The target was the head-tail connector protein from Fructilactobacillus.

Target sequence: MFNYQLDNDETLEEFKNFMNILSDNDDSICRMCLKAAESYVQNAIGFELPSFYAKGSDAYDLYKQAVFAFAGTNFTNRIAYADSAQYESNLTGKSYIGSLRGMYLIELENAEKAGDKG

Starting minibinder sequence: NRFFDENIELLISMFPGAEEYREPLREAFENGDYEDAAEYLEDLAEELEEVKEESEGEEYDAAAQAKAFAEAFLEVVEEEQ

Predicted structure:
């Protein structure tokens, strides 16, 4: 089970602002796109340190940007390419994942060192 | 109804092989058979894991995104029960 950090009303409104969505009509779809993107991004980085994704962490803002990038692409494809079977390269989202992976490895090493001292 | 239909089509757009699930899922949702819908989505997620394991590069990324979506969709369906 994933630990969804962005499944809340505040984040939904931030995502809608990011996408310039003015109506509440698509709130359920937006929540779905965000949930799926969160699962994908965490799978691409790792699950050993759930606190890495938590609000207040050093990675949180970049993680949120990565999730928004993928969720936004999926939301847009829903509207524009409903029957088009095409996986789009999300270069911005993939770049964020690359940076997050680097940060994640550092945090893993730090957590292991801290555990060794205890 | 609109929510389920749109999510089914988005899933198929991410993974065309999911097209065979369109009608079973639509029928399950129309009848309120959320246990059947959940079972179909579990089967699809398992199929996508197999595709992911046999894929590389863009194909792997696409299967991983589709699997994550199918699992998120499954969670929503399970909450409706």

All structures were predicted, and each mutation's effect was inferred from a model's scoring of the interface, not measured.

The first candidate, E9K, ranked about the same as the starting design, which remained the baseline. Neither glutamate nor lysine at this position in binder helix 1 kept a steady contact with the target, which probably explains why the charge reversal mattered so little.

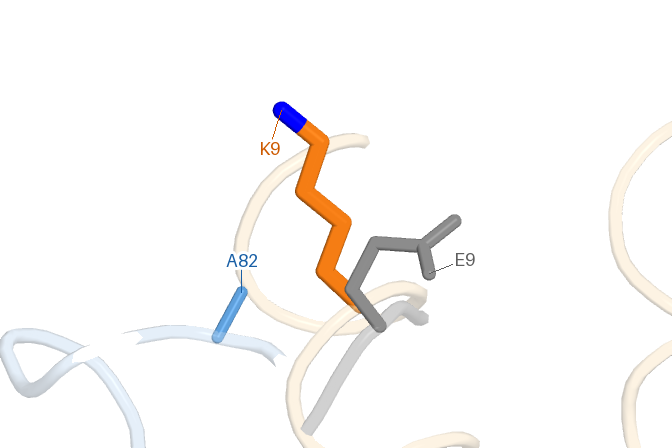
E9K is shown with target A82, with the old side chain in gray, the new one in orange and the target in blue. Dashes in these pictures mark polar contacts in a single prediction; some don't hold up in repeat predictions, and the text doesn't count them.

N7M/E9N ranked better and became the baseline. Binder N7 had only grazed target M32, whereas methionine packed against both I29 and M32. Position 9 still had no steady partner, and binder A62 lost its contact with target Y87. The added hydrophobic packing at position 7 was the likelier source of the gain, but neither mutation was tested alone.

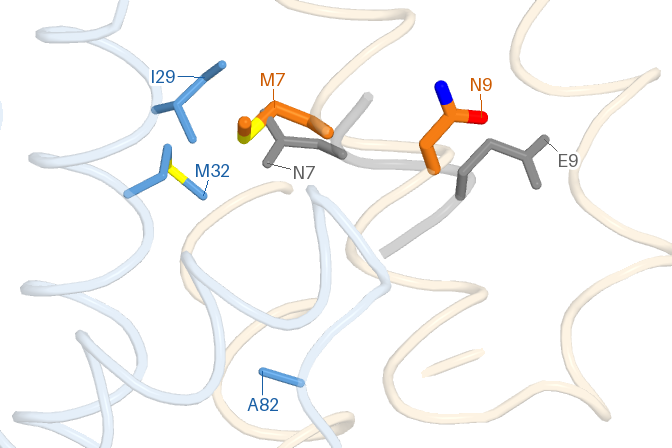
N7M/E9N is shown with target I29, M32 and A82.

Q65V, in binder helix 4, had a large negative predicted effect and was dropped. The glutamine had rested against the aromatic rings of target Y40 and F70; with valine, the binder could not be placed with confidence. A short, beta-branched side chain may have failed to reach those rings, and valine is also less favorable in a helix.

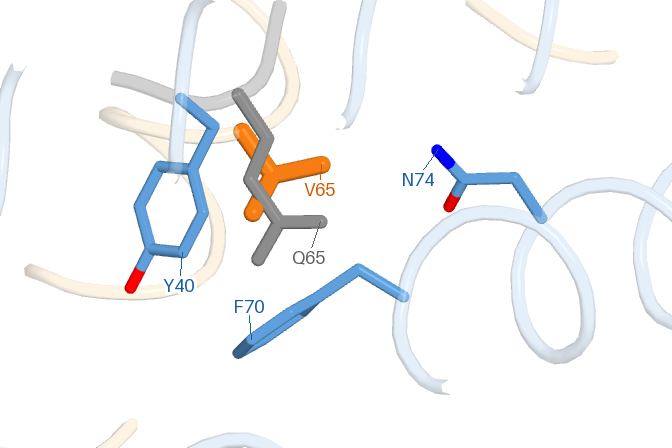
Q65V is shown with target Y40, F70 and N74.

A64W was inferior by the score and was not kept. The binder's alanine had contacted target Y40, and tryptophan extended that contact to N43 and A44. The contacts alone did not explain the decline, though a bulky ring may have been awkward where the helices approached closely.

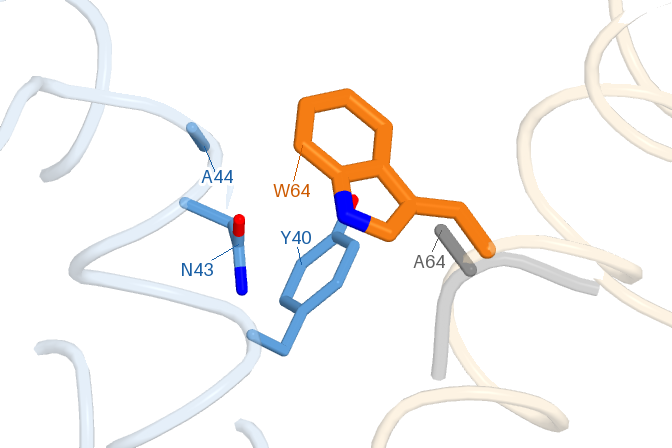
A64W is shown with target Y40, N43 and A44.

A68Q/F73Q ranked far worse and was discarded. In the baseline, binder A68 lay against target S39 and Y40, while binder F73 only brushed target M32. The candidate had no reliable docked arrangement. Glutamine may have crowded the close fit at position 68, or losing the phenylalanine may have disturbed the binder's own packing; the pair could not distinguish these possibilities.

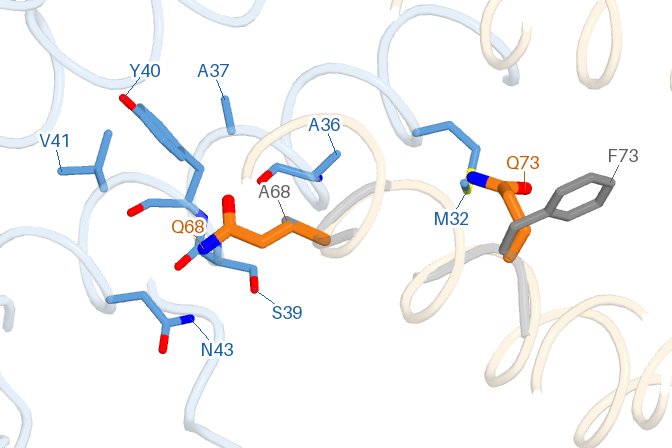
A68Q/F73Q is overlaid on the earlier design's pose, with target residues including M32, A36, S39 and Y40.

The predicted effect of E6K was negative, so the glutamate stayed. Binder E6 had packed against target I29 and R78 and formed a salt bridge with the arginine. Lysine made only glancing contacts with target D26 and I29, although binder A62 regained target Y87. Replacing an acid with a positive charge near R78 plausibly accounted for the loss.

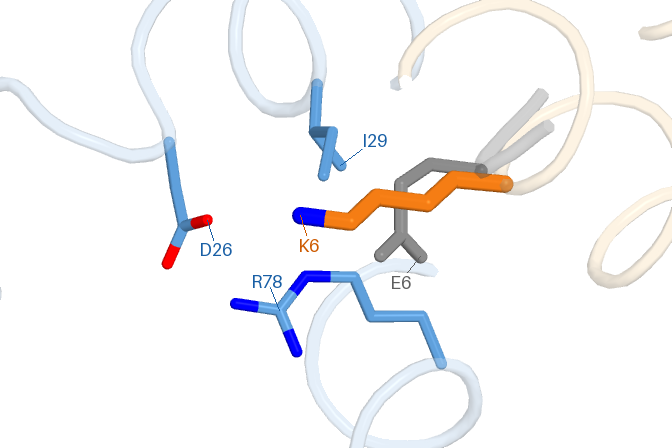
E6K is shown with target D26, I29 and R78.

L10E/E75D left the ranking essentially unchanged and was not adopted. Glutamate at binder position 10 lay against target N74 and R78, as leucine had. Shortening binder E75 reduced its hydrogen bond and packing with target Y4 to marginal contacts with Y4 and K35. Elsewhere, binder E79 gained a salt bridge to target K35, and binder M14 lost its packing against target N74. Gains and losses may have offset one another.

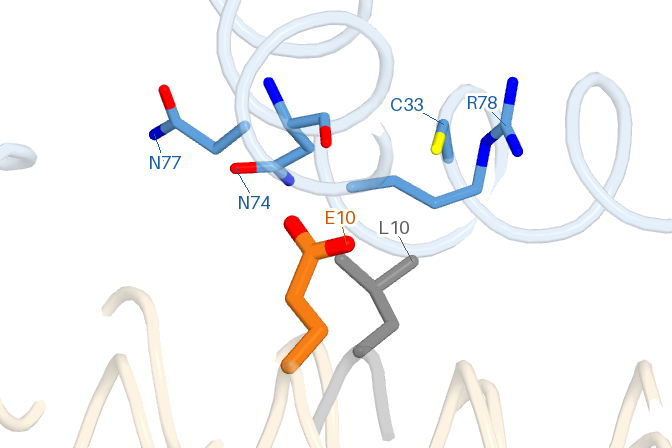
L10E is shown with target C33, N74, N77 and R78.

E75D alone was also level with the baseline, which kept E75. Here the aspartate preserved the hydrogen bond to target Y4 but not the packing, suggesting that the extra length of glutamate contributed little.

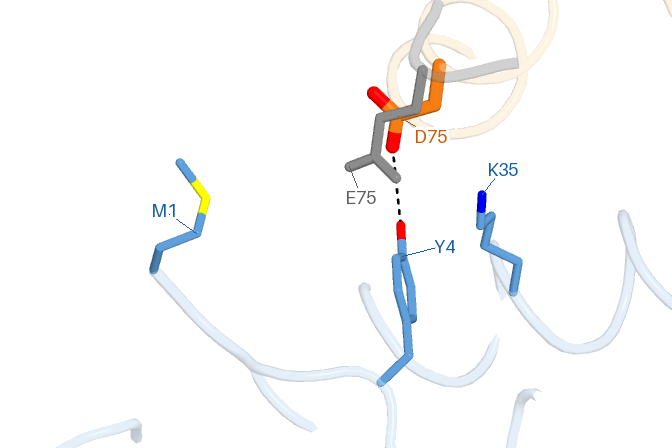
E75D is shown with target M1, Y4 and K35.

F3T/D61R ranked worse and was set aside. Binder F3 had covered target S28 and M32, whereas threonine found no lasting contact. Binder D61 had formed a salt bridge with target K94, whereas arginine merely skimmed target Y40. Binder Q65 also lost contact with target F70. Either the missing aromatic ring or the reversed charge could have been responsible, or both.

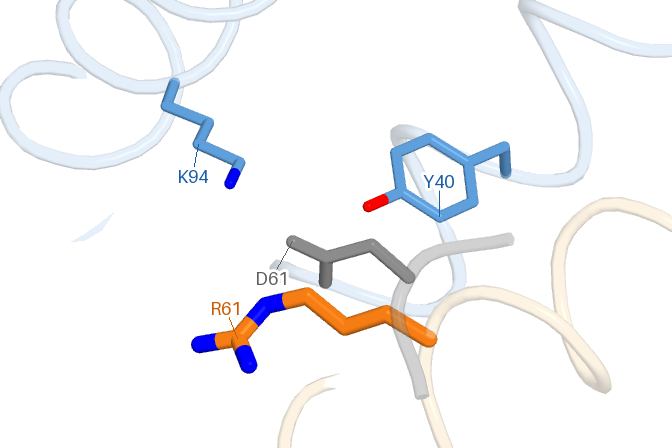
D61R is shown with target Y40 and K94.

By the score, F3N/Q65E was inferior, and the baseline stood. Asparagine at binder position 3 touched target I29 in place of S28 and M32. Glutamate at position 65 kept target Y40 but exchanged F70 packing for a hydrogen bond to N74. New contacts from binder V76 to target M32 and from binder E79 to target K35 did not make up the difference. Both candidates lacking F3 had thus declined, which hinted at a role for its ring without isolating it.

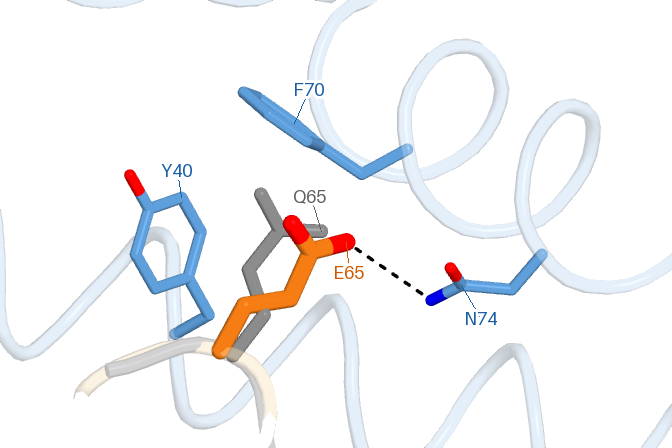
Q65E is shown with target Y40, F70 and N74.

V76E had a positive predicted effect and joined N7M/E9N in the baseline. The valine, in binder helix 4, had scarcely reached target M32 and K35. Glutamate formed a salt bridge with K35, so a longer, acidic side chain appeared to suit this charged edge of the site.

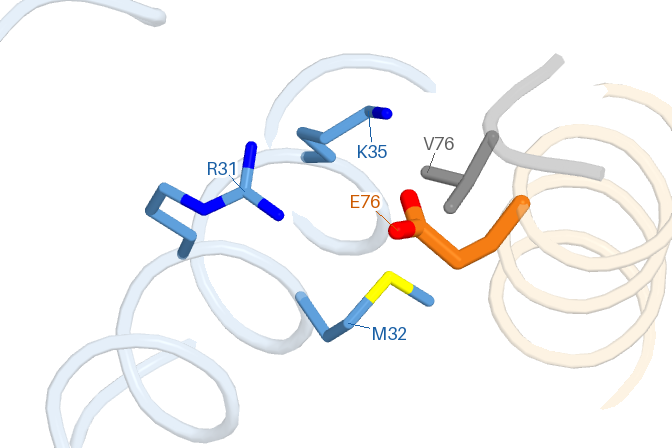
V76E is shown with target R31, M32 and K35.

L10I ranked far better and was carried forward. Isoleucine retained leucine's contacts with target N74 and R78 and added target I29. Nearby, binder E6 and N9 gained packing against R78, and N9 formed a hydrogen bond to its backbone, while binder F69 lost target M32. Because leucine and isoleucine are the same size, the benefit probably came from shape: branching closer to the backbone may have seated helix 1 more snugly against target I29 and R78.

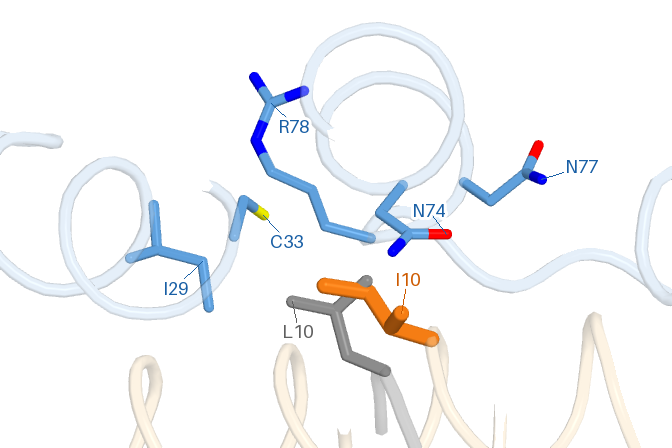
L10I is shown with target I29, C33, N74, N77 and R78.

M14N made no appreciable difference against this new baseline and was not retained. The binder's methionine had been in only faint contact with target N74 and Y87, and asparagine made a hydrogen bond to N74. Such a bond may bring little net benefit when it replaces bonds to water.

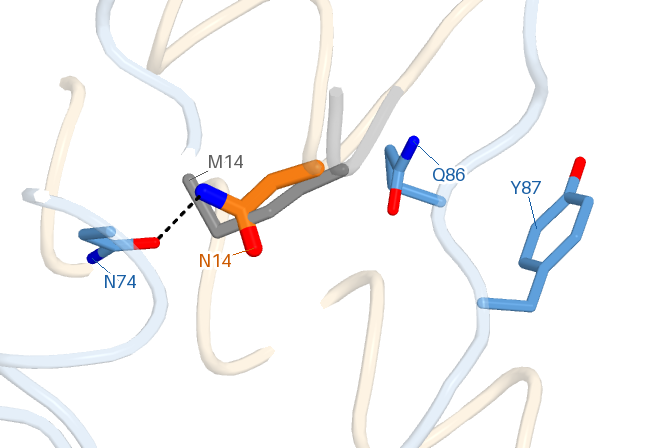
M14N is shown with target N74, Q86 and Y87.

A72L was far inferior by the score, and alanine was kept. Binder A72 had sat against target A36. Leucine contacted both K35 and A36, but binder I10, A68 and F69 lost their packing against target I29, Y40 and C33, respectively. Losses across both binder helices suggested that the larger side chain acted as a wedge.

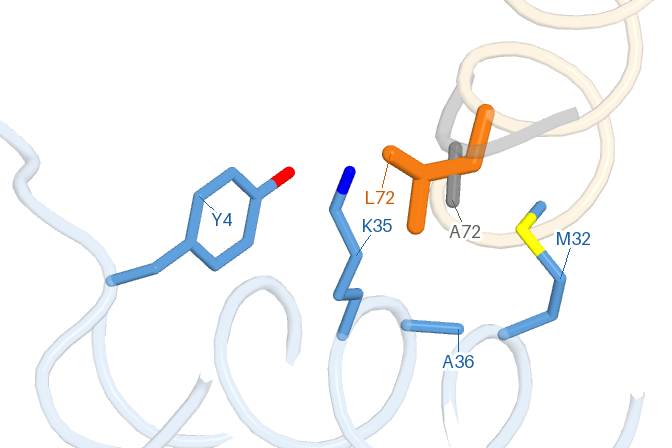
A72L is shown with target Y4, M32, K35 and A36.

For E6V/D61W, the predicted effect was strongly negative, and neither mutation was kept. Valine at binder position 6 still met target I29 and R78, and tryptophan at 61 spread over target Y40, K94 and I97, but the salt bridges to R78 and K94 were gone. Binder R2 lost its hydrogen bond to the backbone of target N25 and sat near the like charge of R78. Binder N9 and I10 also lost packing against target R78 and I29, respectively. Hydrophobic contact apparently could not replace the charge pairs, though each mutation's share was unresolved.

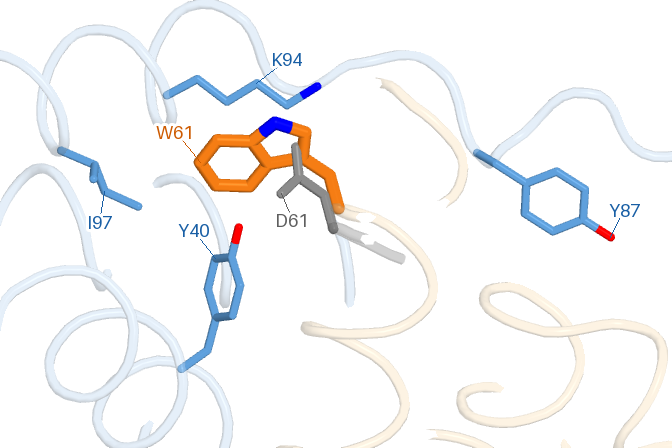
D61W is shown with target Y40, Y87, K94 and I97.

E58D ranked about level, leaving the baseline as it was. Binder E58 had only loosely approached target Y87, S89 and K94, while aspartate formed a salt bridge with K94. That lysine already paired with binder D61, so another acid may have been redundant.

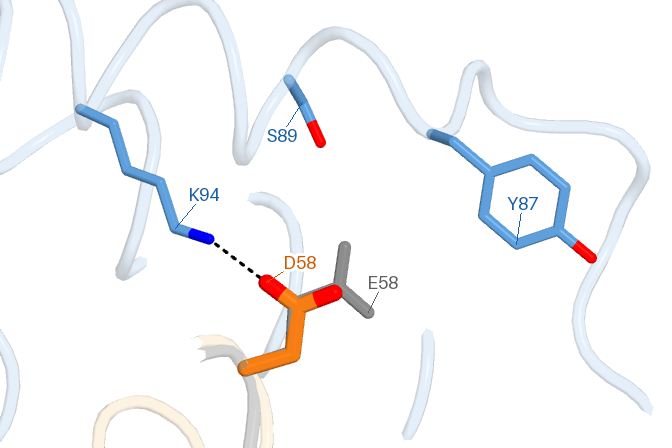
E58D is shown with target Y87, S89 and K94.

Q65M had a roughly neutral predicted effect and was not adopted. Methionine preserved the contacts with target Y40 and F70 and added A37, while binder A68 and F69 gained packing against target A36 and M32, respectively. Set beside Q65V, this suggested that reach and flexibility mattered more here than the amide group.

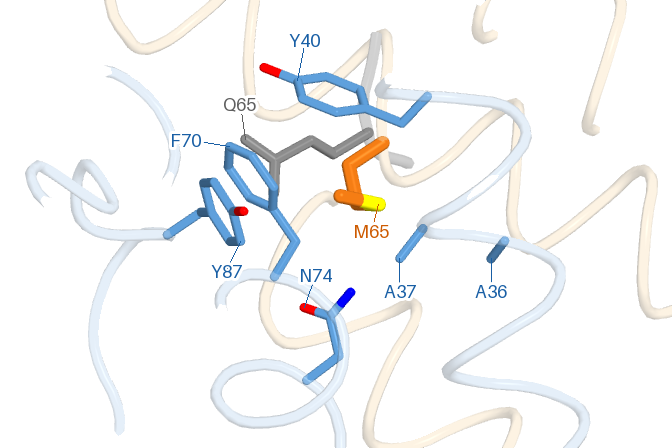
Q65M is shown with target residues including A37, Y40, F70 and N74.

The best design overall carried N7M/E9N/L10I/V76E. It ranked far better than the starting design, and its interface was predicted with confidence.

Final sequence: NRFFDEMINILISMFPGAEEYREPLREAFENGDYEDAAEYLEDLAEELEEVKEESEGEEYDAAAQAKAFAEAFLEEVEEEQ

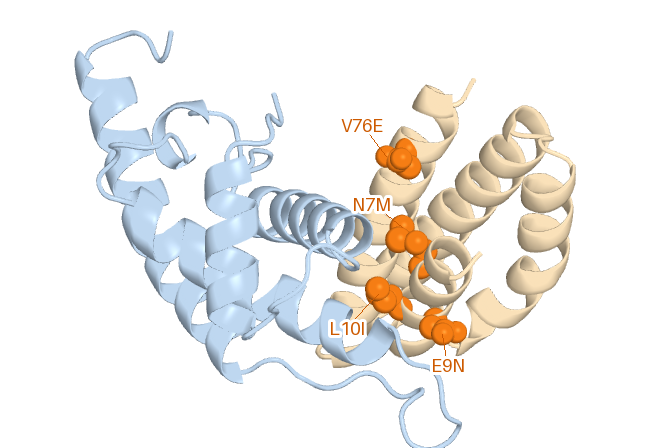
The final complex is shown with the target in pale blue, the binder in pale orange and the side chains that differ from the start as orange spheres.

On binder helix 1, the predictions favored hydrophobic side chains around target I29 and M32, supplied by F3, M7 and I10, with isoleucine at position 10 giving the clearest single gain. Polar contacts bordered this patch. Binder E6 paired with target R78, binder N9 hydrogen-bonded to that arginine's backbone, and binder R2 engaged target N25 and D26, although position 2 was never varied.

On binder helix 4, they favored small residues facing the target helix that carries A36 and Y40: alanine at 64 and 72, and probably at 68. Position 65 suited a long, flexible glutamine or methionine reaching target Y40 and F70. Acids flanked this stretch, with binder D61 opposite target K94 and binder E75 and E76 near target K35. In the final model, E75 held that salt bridge and contacted target Y4, while E76 lay against target M32, so the benefit of V76E may not have depended on one fixed pairing.

The predictions argued against enlarging those binder alanines, placing valine at 65 or reversing the charge at 6. On the weaker evidence of paired mutations, they also discouraged giving up F3 or D61. Extra contacts at positions 14, 58 and 65 brought no clear gain, and those gained through bulk at 64 and 72 came with a worse ranking.